A phenylalanine, flanked in sequence by an aspartate and an arginine, lay at the centre of the site, among the N-terminal loops of a pentapeptide repeat-containing protein from the Terrabacteria group. The binder was a nanobody (VHH), numbered here sequentially along its chain. All structures and binding outcomes were computed predictions, and none was measured in an assay.

Target sequence, possibly a single domain: MTKKLKDKDLRATDFRGAYLIAADMRNTDLRAVNFIGADLRDTDFSGANLSTSMYLTQMQINSAKGDVKTLLPSHIQRPSHWIN

Starting nanobody: DVQLVESGGGLVQPGGSLRLSCAASGRTISTDAMGWFRQAPGKAREFVVAISWDGRTRDAVSLEGRFTISRDNAKNTVYLQINSLRPEDTAVYYCASDPSPIFSGGNADVLYDYWGQGTLVTVSS

Computed backbone of the complex, before any changes:
Amino acid sequence: MTKKLKDKDLRATDFRGAYLIAADMRNTDLRAVNFIGADLRDTDFSGANLSTSMYLTQMQINSAKGDVKTLLPSHIQRPSHWIN
Amino acid sequence: DVQLVESGGGLVQPGGSLRLSCAASGRTISTDAMGWFRQAPGKAREFVVAISWDGRTRDAVSLEGRFTISRDNAKNTVYLQINSLRPEDTAVYYCASDPSPIFSGGNADVLYDYWGQGTLVTVSS
């Protein structure tokens, strides 16, 4: 089952180890969220604000979806398969 | 329809113990992560404890290990053992199910798809 979390304010939520495969997280506020150990494959972060998300790894983001509006932490490079 | 029905709440003395049950119907919960949450009057709902499909558990650190979750997959039921009860434990206790595959069972209520109606635990002061 996929999680449907579009448009939610999820700031500071503890997603450690969460199963978020293919979750709809479009337009969410994900600042200060803890993603350590979370499975983000195919998670749709289009329009989401991840700019201060904690413990987010490049490999987690590479496995996810996003768009030109997705805000990423400074240590994370936007994947080339996302539409710029 | 999926239903989670909590039972076992009631009035208890400080220092006592109580075991809550959560019986599930409409789906087999053996592969679900299960959680207990509580809501005291006038407060936000808070995480108590969770158990993954494979039996690993996670609890709220502030509750000092007084709350233990267990599951009996043959009965399609989860339990909450509450020890050393205090007046501040007075709350409605909710069982919740996260049907996501393995490695789920987080602290965040938004991760849980199915919820019971709750059972009231009152600890006399």
């Amino acid at each position: 089952m996929t999680k449907k979390l579009k448009d939610k304010d999820l700031r500071a939520t503890d997603f450690r180890g969460a199963y978020l495969i293919a979750a709809d997280m479009r337009n969410t506020d994900l600042r200060a969220v803890n993603f350590i150990g979370a499975d983000l494959r195919d998670t749709d972060f289009s329009g989401a604000n991840l700019s201060t998300s904690m413990y987010l790894t490049q490999m987690q983001i590479n496995s996810a979806k996003g768009d030109v509006k997705t805000l990423l932490p400074s240590h994370i490079q936007r994947p080339s398969h996302w539409i710029n | 329809d999926v239903q989670l029905v909590e039972s076992g709440g009631g009035l208890v003395q400080p220092g006592g113990s109580l075991r809550l049950s959560c019986a599930a119907s409409g789906r087999t919960i053996s592969t679900d992560a299960m959680g207990w949450f509580r809501q005291a009057p006038g407060k936000a709902r808070e995480f108590v404890v969770a158990i993954s499909w494979d039996g690993r558990t996670r609890d709220a650190v502030s509750l000092e290990g007084r709350f233990t979750i267990s599951r009996d997959n043959a009965k399609n039921t989860v339990y909450l053992q509450i020890n050393s009860l205090r007046p501040e434990d007075t709350a409605v206790y909710y069982c919740a199910s996260d049907p996501s595959p393995i490695f789920s069972g987080g602290n965040a209520d938004v991760l849980y798809d199915y919820w019971g109606q709750g059972t009231l635990v009152t600890v006399s002061s």

The starting nanobody engaged the target mostly through CDR3. Its Ala108, Val110 and Leu111 gathered around target Phe15, Ser100 and Pro101 lay against target Tyr19, and Asp98 and Asp113 formed salt bridges with target Lys3. Each mutant was compared with the baseline, the best design up to that point. All changes were in the nanobody, and in CDR3 unless noted.

Ser104Ala was expected to come out about level with the baseline. Neither serine nor alanine made steady contact with the target, so the hydroxyl apparently added little. Ser104 stayed.

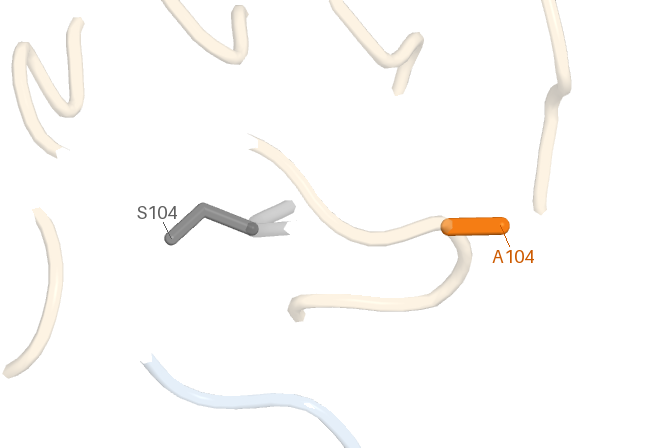
Ser104Ala with the old binder laid onto the new pose and no target residue close enough to draw; close-ups show old side chains in gray, new ones in orange and target residues in blue. Here and below, any dashes link polar atoms that lie close in one sampled model; the text counts only contacts that most of the models share.

Val110Glu destabilized the predicted complex. Valine had nestled among target Leu5, Leu10 and Phe15, whereas the mutant could not be placed reliably. Burying a carboxylate among these hydrocarbon side chains was probably too costly, and the change was dropped.

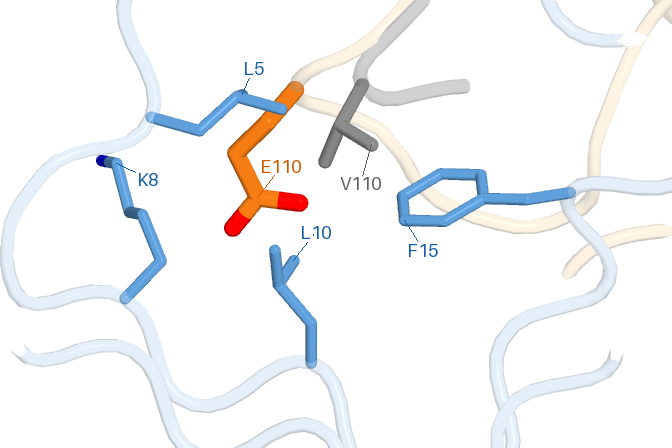
Val110Glu with target Leu5, Lys8, Leu10 and Phe15.

For Leu111Phe, expected binding was weaker than the baseline's. Leucine had touched target Phe15 and Ala18 while its backbone hydrogen-bonded to target Lys3. The mutant's binding mode was uncertain. Since phenylalanine is also hydrophobic, its larger, rigid ring was the likely problem. Leu111 was retained.

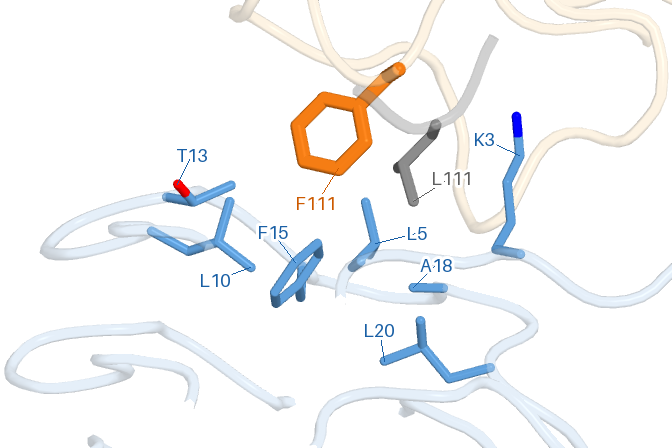
Leu111Phe with target Lys3, Phe15, Ala18 and surrounding residues.

The mutant combining Ser52Asp in CDR2 with Asn107Tyr showed better predicted binding. Position 52 had no steady target contact before or after. Asn107 had hydrogen-bonded to target Asp14; tyrosine gave up that bond but lay against both Asp14 and Arg16, a plausible gain because aromatic rings pair well with arginine. Nanobody Arg58 lost its hydrogen bond to the Arg16 backbone. This comparison could not separate the two changes, and both entered the baseline.

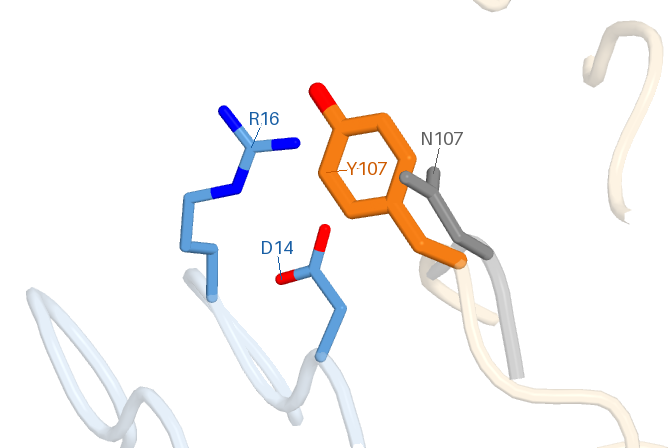
Asn107Tyr with target Asp14 and Arg16.

Ala108Phe was predicted to fall far behind the baseline. Alanine's methyl group had rested against target Phe15, and no dependable pose emerged with a ring in its place. The loop probably ran too close to the target here to admit a large side chain, and Ala108 stayed.

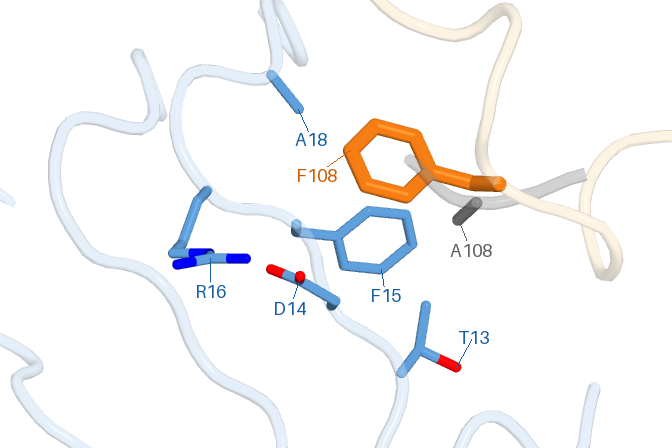
Ala108Phe with target Thr13, Asp14, Phe15, Arg16 and Ala18.

Phe103Tyr left the modelled complex about as stable as before. Tyrosine kept the contact with target Tyr19 and reached target Asp39 with a hydrogen bond, while nanobody Pro99 picked up target Met1. The new bond may only have replaced bonds to water, and the change was not adopted.

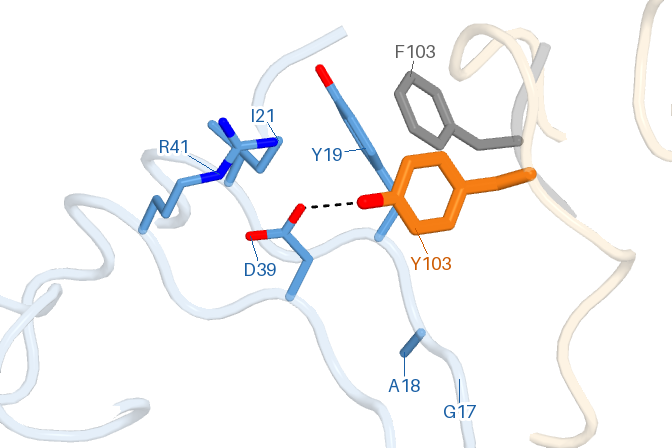
Phe103Tyr with target Tyr19, Asp39 and their neighbours.

With Ser100Arg, we expected binding on par with the baseline's. In that baseline, serine only grazed target Met1, Lys3 and Tyr19. Arginine lay along Met1 and Lys3 and hydrogen-bonded to the Tyr19 backbone, and nanobody Asp113 regained its salt bridge with Lys3. However, the arginine's positive charge sat close to that of Lys3, which may have cancelled the gains. Ser100 was kept.

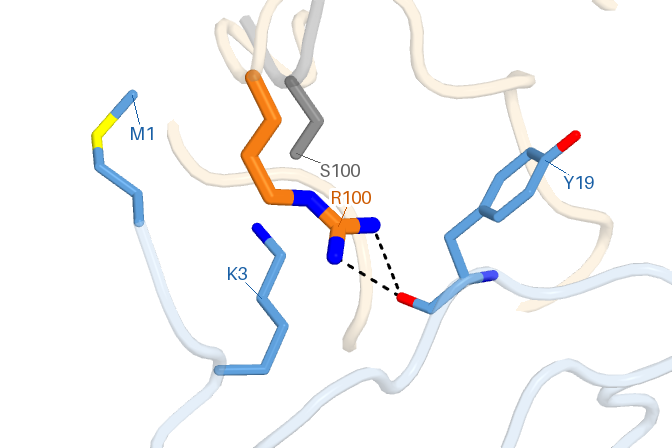
Ser100Arg with target Met1, Lys3 and Tyr19.

The mutant carrying Tyr107Val and Leu111Tyr showed far poorer predicted binding and had no reliable pose. It removed the ring that had covered target Asp14 and Arg16, and put a bulky, partly polar ring where leucine had met target Lys3, Phe15 and Ala18. Either change could have been responsible, and neither was kept.

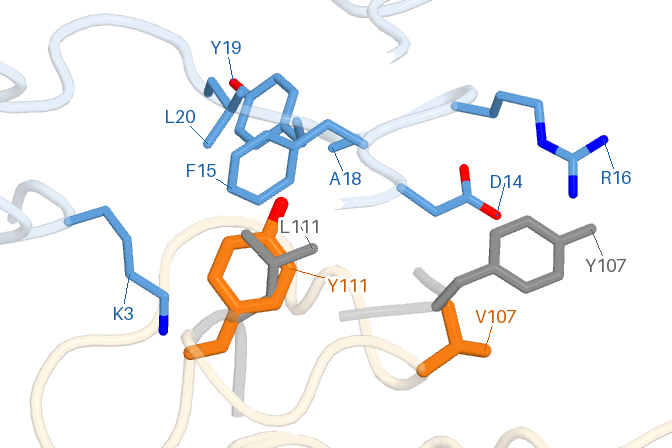
Tyr107Val and Leu111Tyr with target Lys3, Asp14, Phe15, Arg16, Ala18 and nearby residues.

Asp113Phe came out ahead of the baseline in the predictions. The aspartate had been making only marginal contact with target Lys3, whereas phenylalanine spread across Met1, Thr2 and Lys3. Nanobody Pro99 also gained contact with Met1, although Leu111 lost its backbone hydrogen bond to Lys3. Covering the nonpolar parts of the target's N-terminus seemed to be worth more than a loosely held charge pair. This mutant became the baseline.

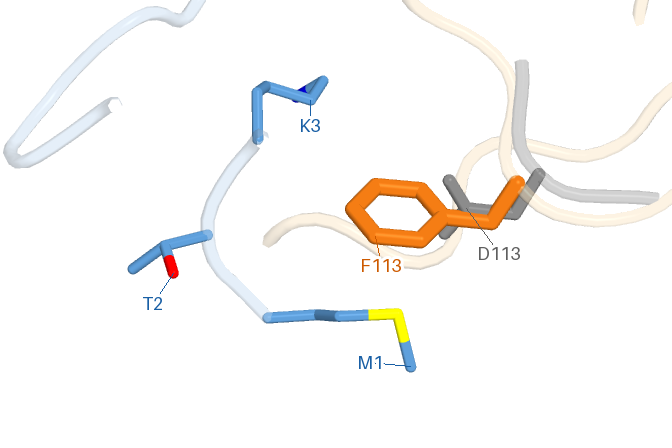
Asp113Phe with target Met1, Thr2 and Lys3.

Together, Tyr107Gln and Val110Trp severely destabilized the predicted complex, leaving no trustworthy pose. Glutamine lacked the flat face that tyrosine had presented to target Asp14 and Arg16, and tryptophan may have overfilled valine's place among target Leu5, Leu10 and Phe15. Their effects could not be told apart, and both were discarded.

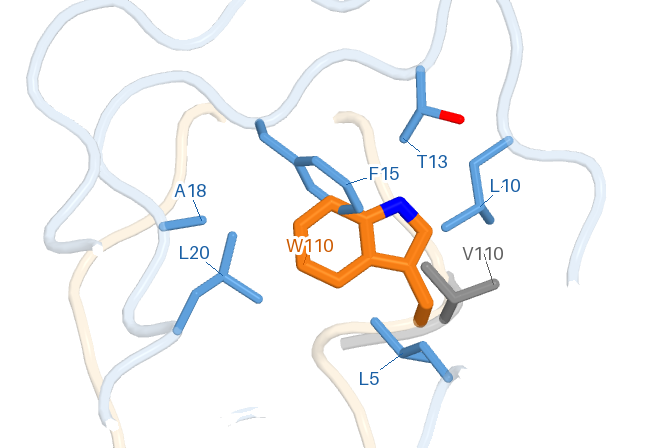
Val110Trp, with the mutant laid onto the earlier design's pose, beside target Leu5, Leu10, Phe15 and neighbours.

For the reversion Tyr107Asn, expected binding was far weaker than the baseline's. Asparagine recovered its hydrogen bond to target Asp14 but lost tyrosine's contact with Arg16. This isolated position 107 and suggested that the ring was worth much more than the hydrogen bond. It also made tyrosine the likelier source of the earlier gain alongside Ser52Asp. Tyr107 stayed.

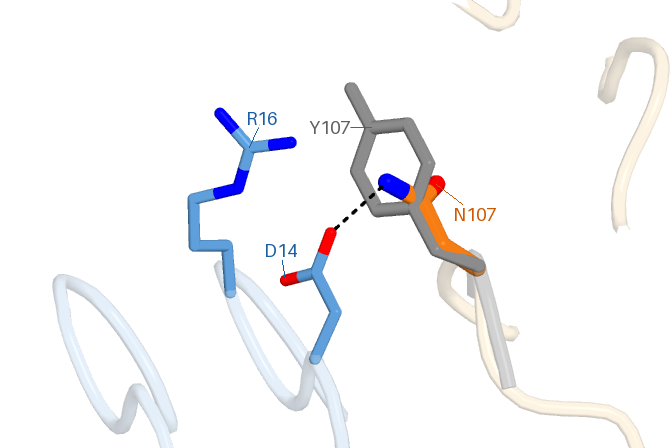
Tyr107Asn with target Asp14 and Arg16.

The Phe103Ser mutant showed better predicted binding. Both side chains touched target Tyr19, so the contacts did not explain the improvement. Given that tyrosine had been neutral here, the position evidently needed no ring, and a small residue may have let the loop settle more easily. Ser103 joined the baseline.

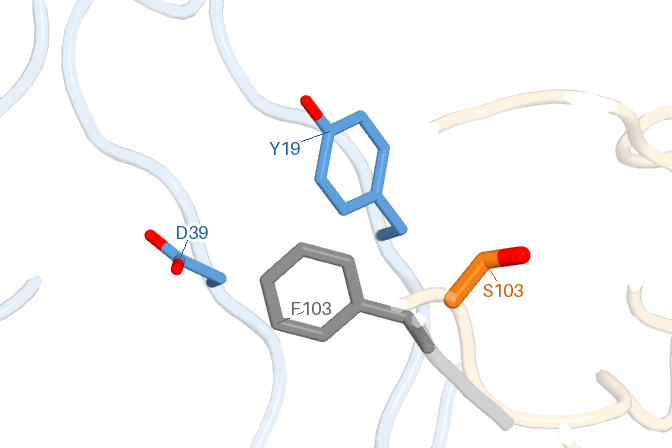
Phe103Ser with target Tyr19 and Asp39.

Tyr107Trp was expected to trail the baseline. Tryptophan lay against target Asp14 and Arg16 as tyrosine had, but nanobody Ser103 lost contact with target Tyr19. The larger ring may have shifted the loop, so being aromatic was apparently not enough. Tyrosine was retained.

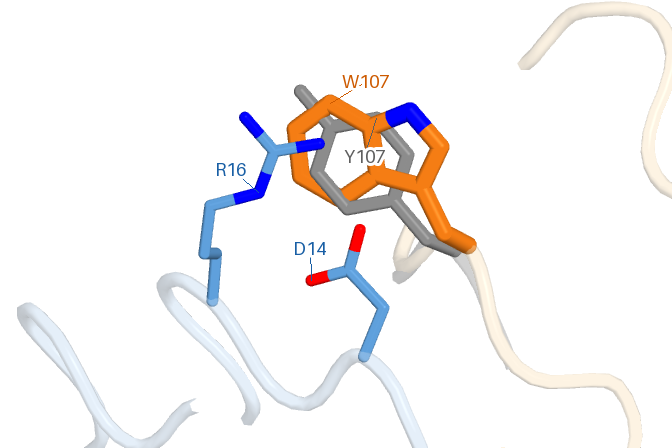
Tyr107Trp with target Asp14 and Arg16.

Ser104Gln made essentially no difference to the predicted stability of the complex. Serine had just brushed target Gly17, and the longer glutamine made fuller contact with it. A glycine offers little surface to bury, which may explain the lack of benefit. The baseline stood.

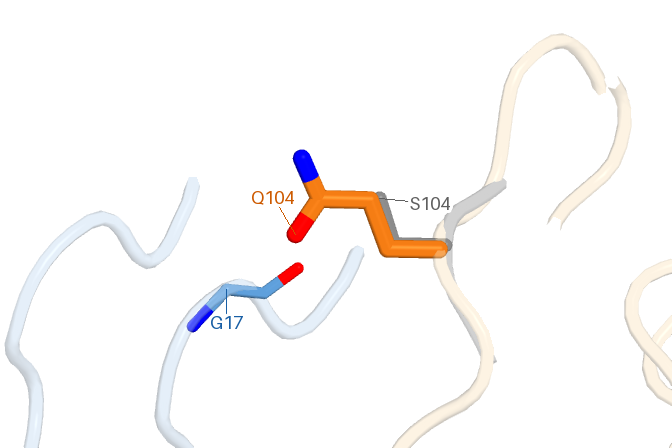
Ser104Gln with target Gly17.

With Ile102Phe and Ser104Gln combined, expected binding matched the baseline's. Glutamine again met target Gly17. Isoleucine had only skimmed target Tyr19, and phenylalanine found no steady partner. Both positions seemed peripheral, and neither change was carried forward.

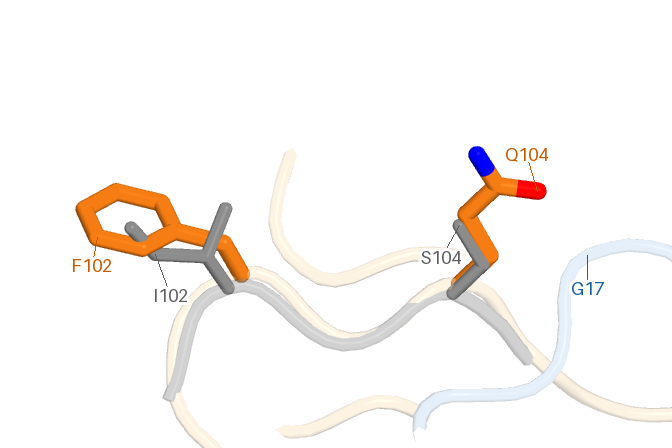
Ile102Phe and Ser104Gln with target Gly17.

The mutant pairing Tyr107Glu with Ala108His showed much poorer predicted binding. Glutamate gave up tyrosine's hold on target Asp14 and Arg16 and placed a negative charge near Asp14. Histidine touched target Leu10 and Thr13 instead of Phe15. The wider interface also moved: nanobody Ser103 lost Tyr19, Leu111 lost Leu20, and Arg58 approached the like-charged Arg16. New contacts from nanobody Ser104 to Gly17 and Val110 to Lys8 did not compensate. Repulsion and crowding were both plausible causes, and the pair was rejected.

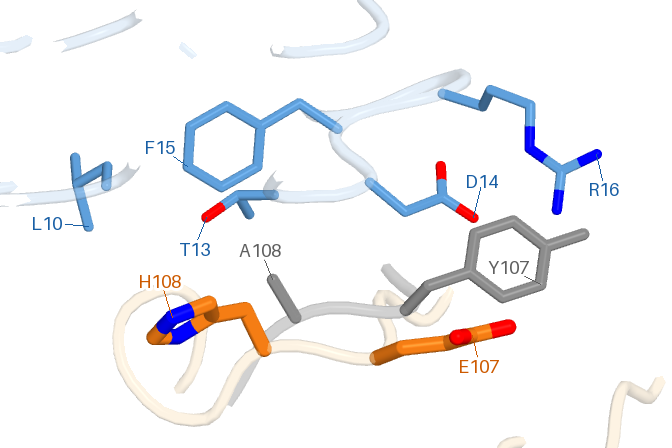
Tyr107Glu and Ala108His with target Leu10, Thr13, Asp14, Phe15 and Arg16.

Pro99Val with Tyr107Asn was predicted to finish far behind the baseline, and its pose was uncertain. Proline had touched target Met1, and tyrosine had covered Asp14 and Arg16. Because Tyr107Asn alone had already caused a large predicted loss, little could be inferred about Pro99Val. Neither was adopted.

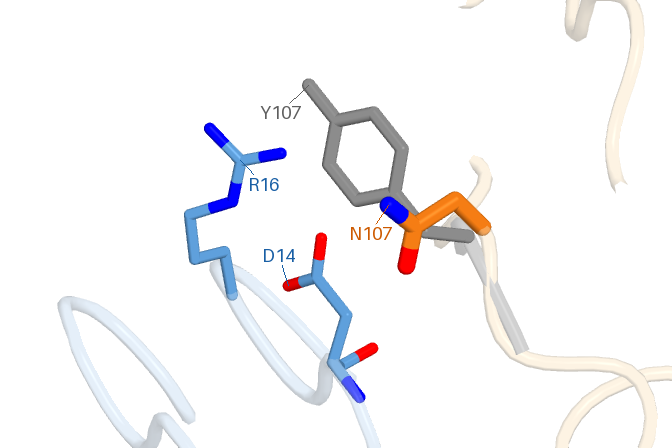
Tyr107Asn, with the mutant laid onto the earlier design's pose, beside target Asp14 and Arg16.

Ser104Asn plus Leu111Tyr greatly destabilized the modelled complex. Asparagine, like serine, hardly reached target Gly17. Tyr111 kept leucine's contacts with target Lys3 and Ala18 and hydrogen-bonded to the Tyr19 backbone, but lost Phe15 and Leu20. Nanobody Ala108 also came away from Phe15. Leu111Tyr was the likelier cause, since position 104 had tolerated other changes and Leu111Phe had fared poorly alone. Both changes were dropped.

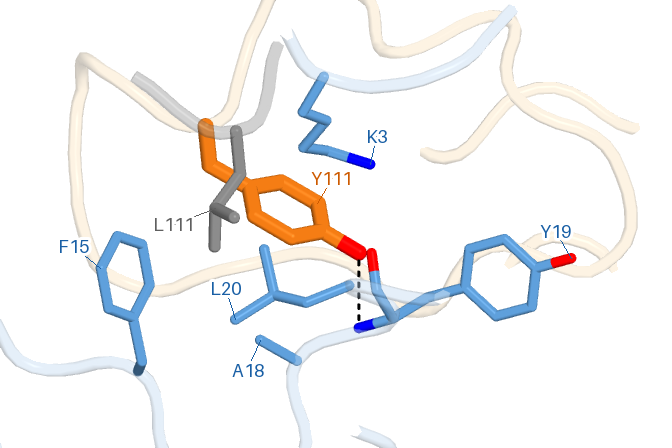
Leu111Tyr with target Lys3, Phe15, Ala18, Tyr19 and Leu20.

The best design overall carried Ser52Asp, Phe103Ser, Asn107Tyr and Asp113Phe. It was predicted to bind far better than the starting nanobody, with a confidently modelled interface.

Final nanobody: DVQLVESGGGLVQPGGSLRLSCAASGRTISTDAMGWFRQAPGKAREFVVAIDWDGRTRDAVSLEGRFTISRDNAKNTVYLQINSLRPEDTAVYYCASDPSPISSGGYADVLYFYWGQGTLVTVSS

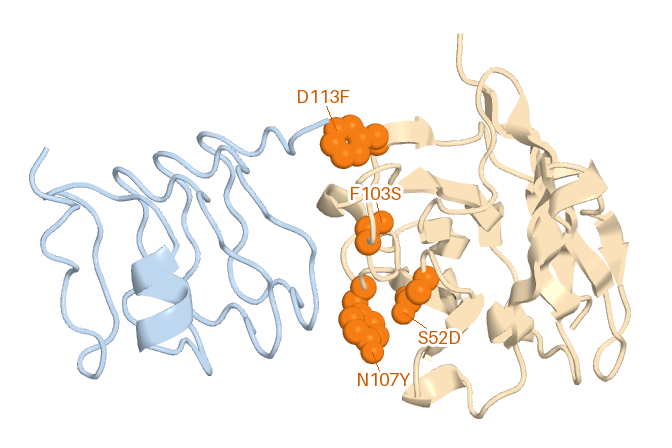
The whole final complex, with the target in pale blue, the nanobody in pale orange and side chains that differ from the start as orange spheres.

Overall, the predictions favored a CDR3 that fitted compact nonpolar side chains around target Phe15: Ala108 against the ring, Val110 reaching Leu5 and Leu10, and Leu111 extending to Lys3, Ala18 and Leu20. On either side they favored aromatic cover, with Tyr107 across target Asp14 and Arg16, and Phe113 over Met1, Thr2 and Lys3. Nanobody Asp98 supplied a salt bridge to Lys3 and Pro99 touched Met1, though neither was changed alone. Ser100, Pro101 and Ser103 lined target Tyr19, with serine preferred to phenylalanine at 103. Positions 102 and 104 appeared tolerant.

The changes to avoid were rings at 108 or 111, a negative charge at 110, and asparagine or tryptophan in place of Tyr107. Tryptophan at 110 and valine, glutamine or glutamate at 107 were also suspect, but appeared only in double mutants. Added hydrogen bonds did not by themselves improve predicted binding, and a close fit around Phe15 and Arg16 seemed to matter more.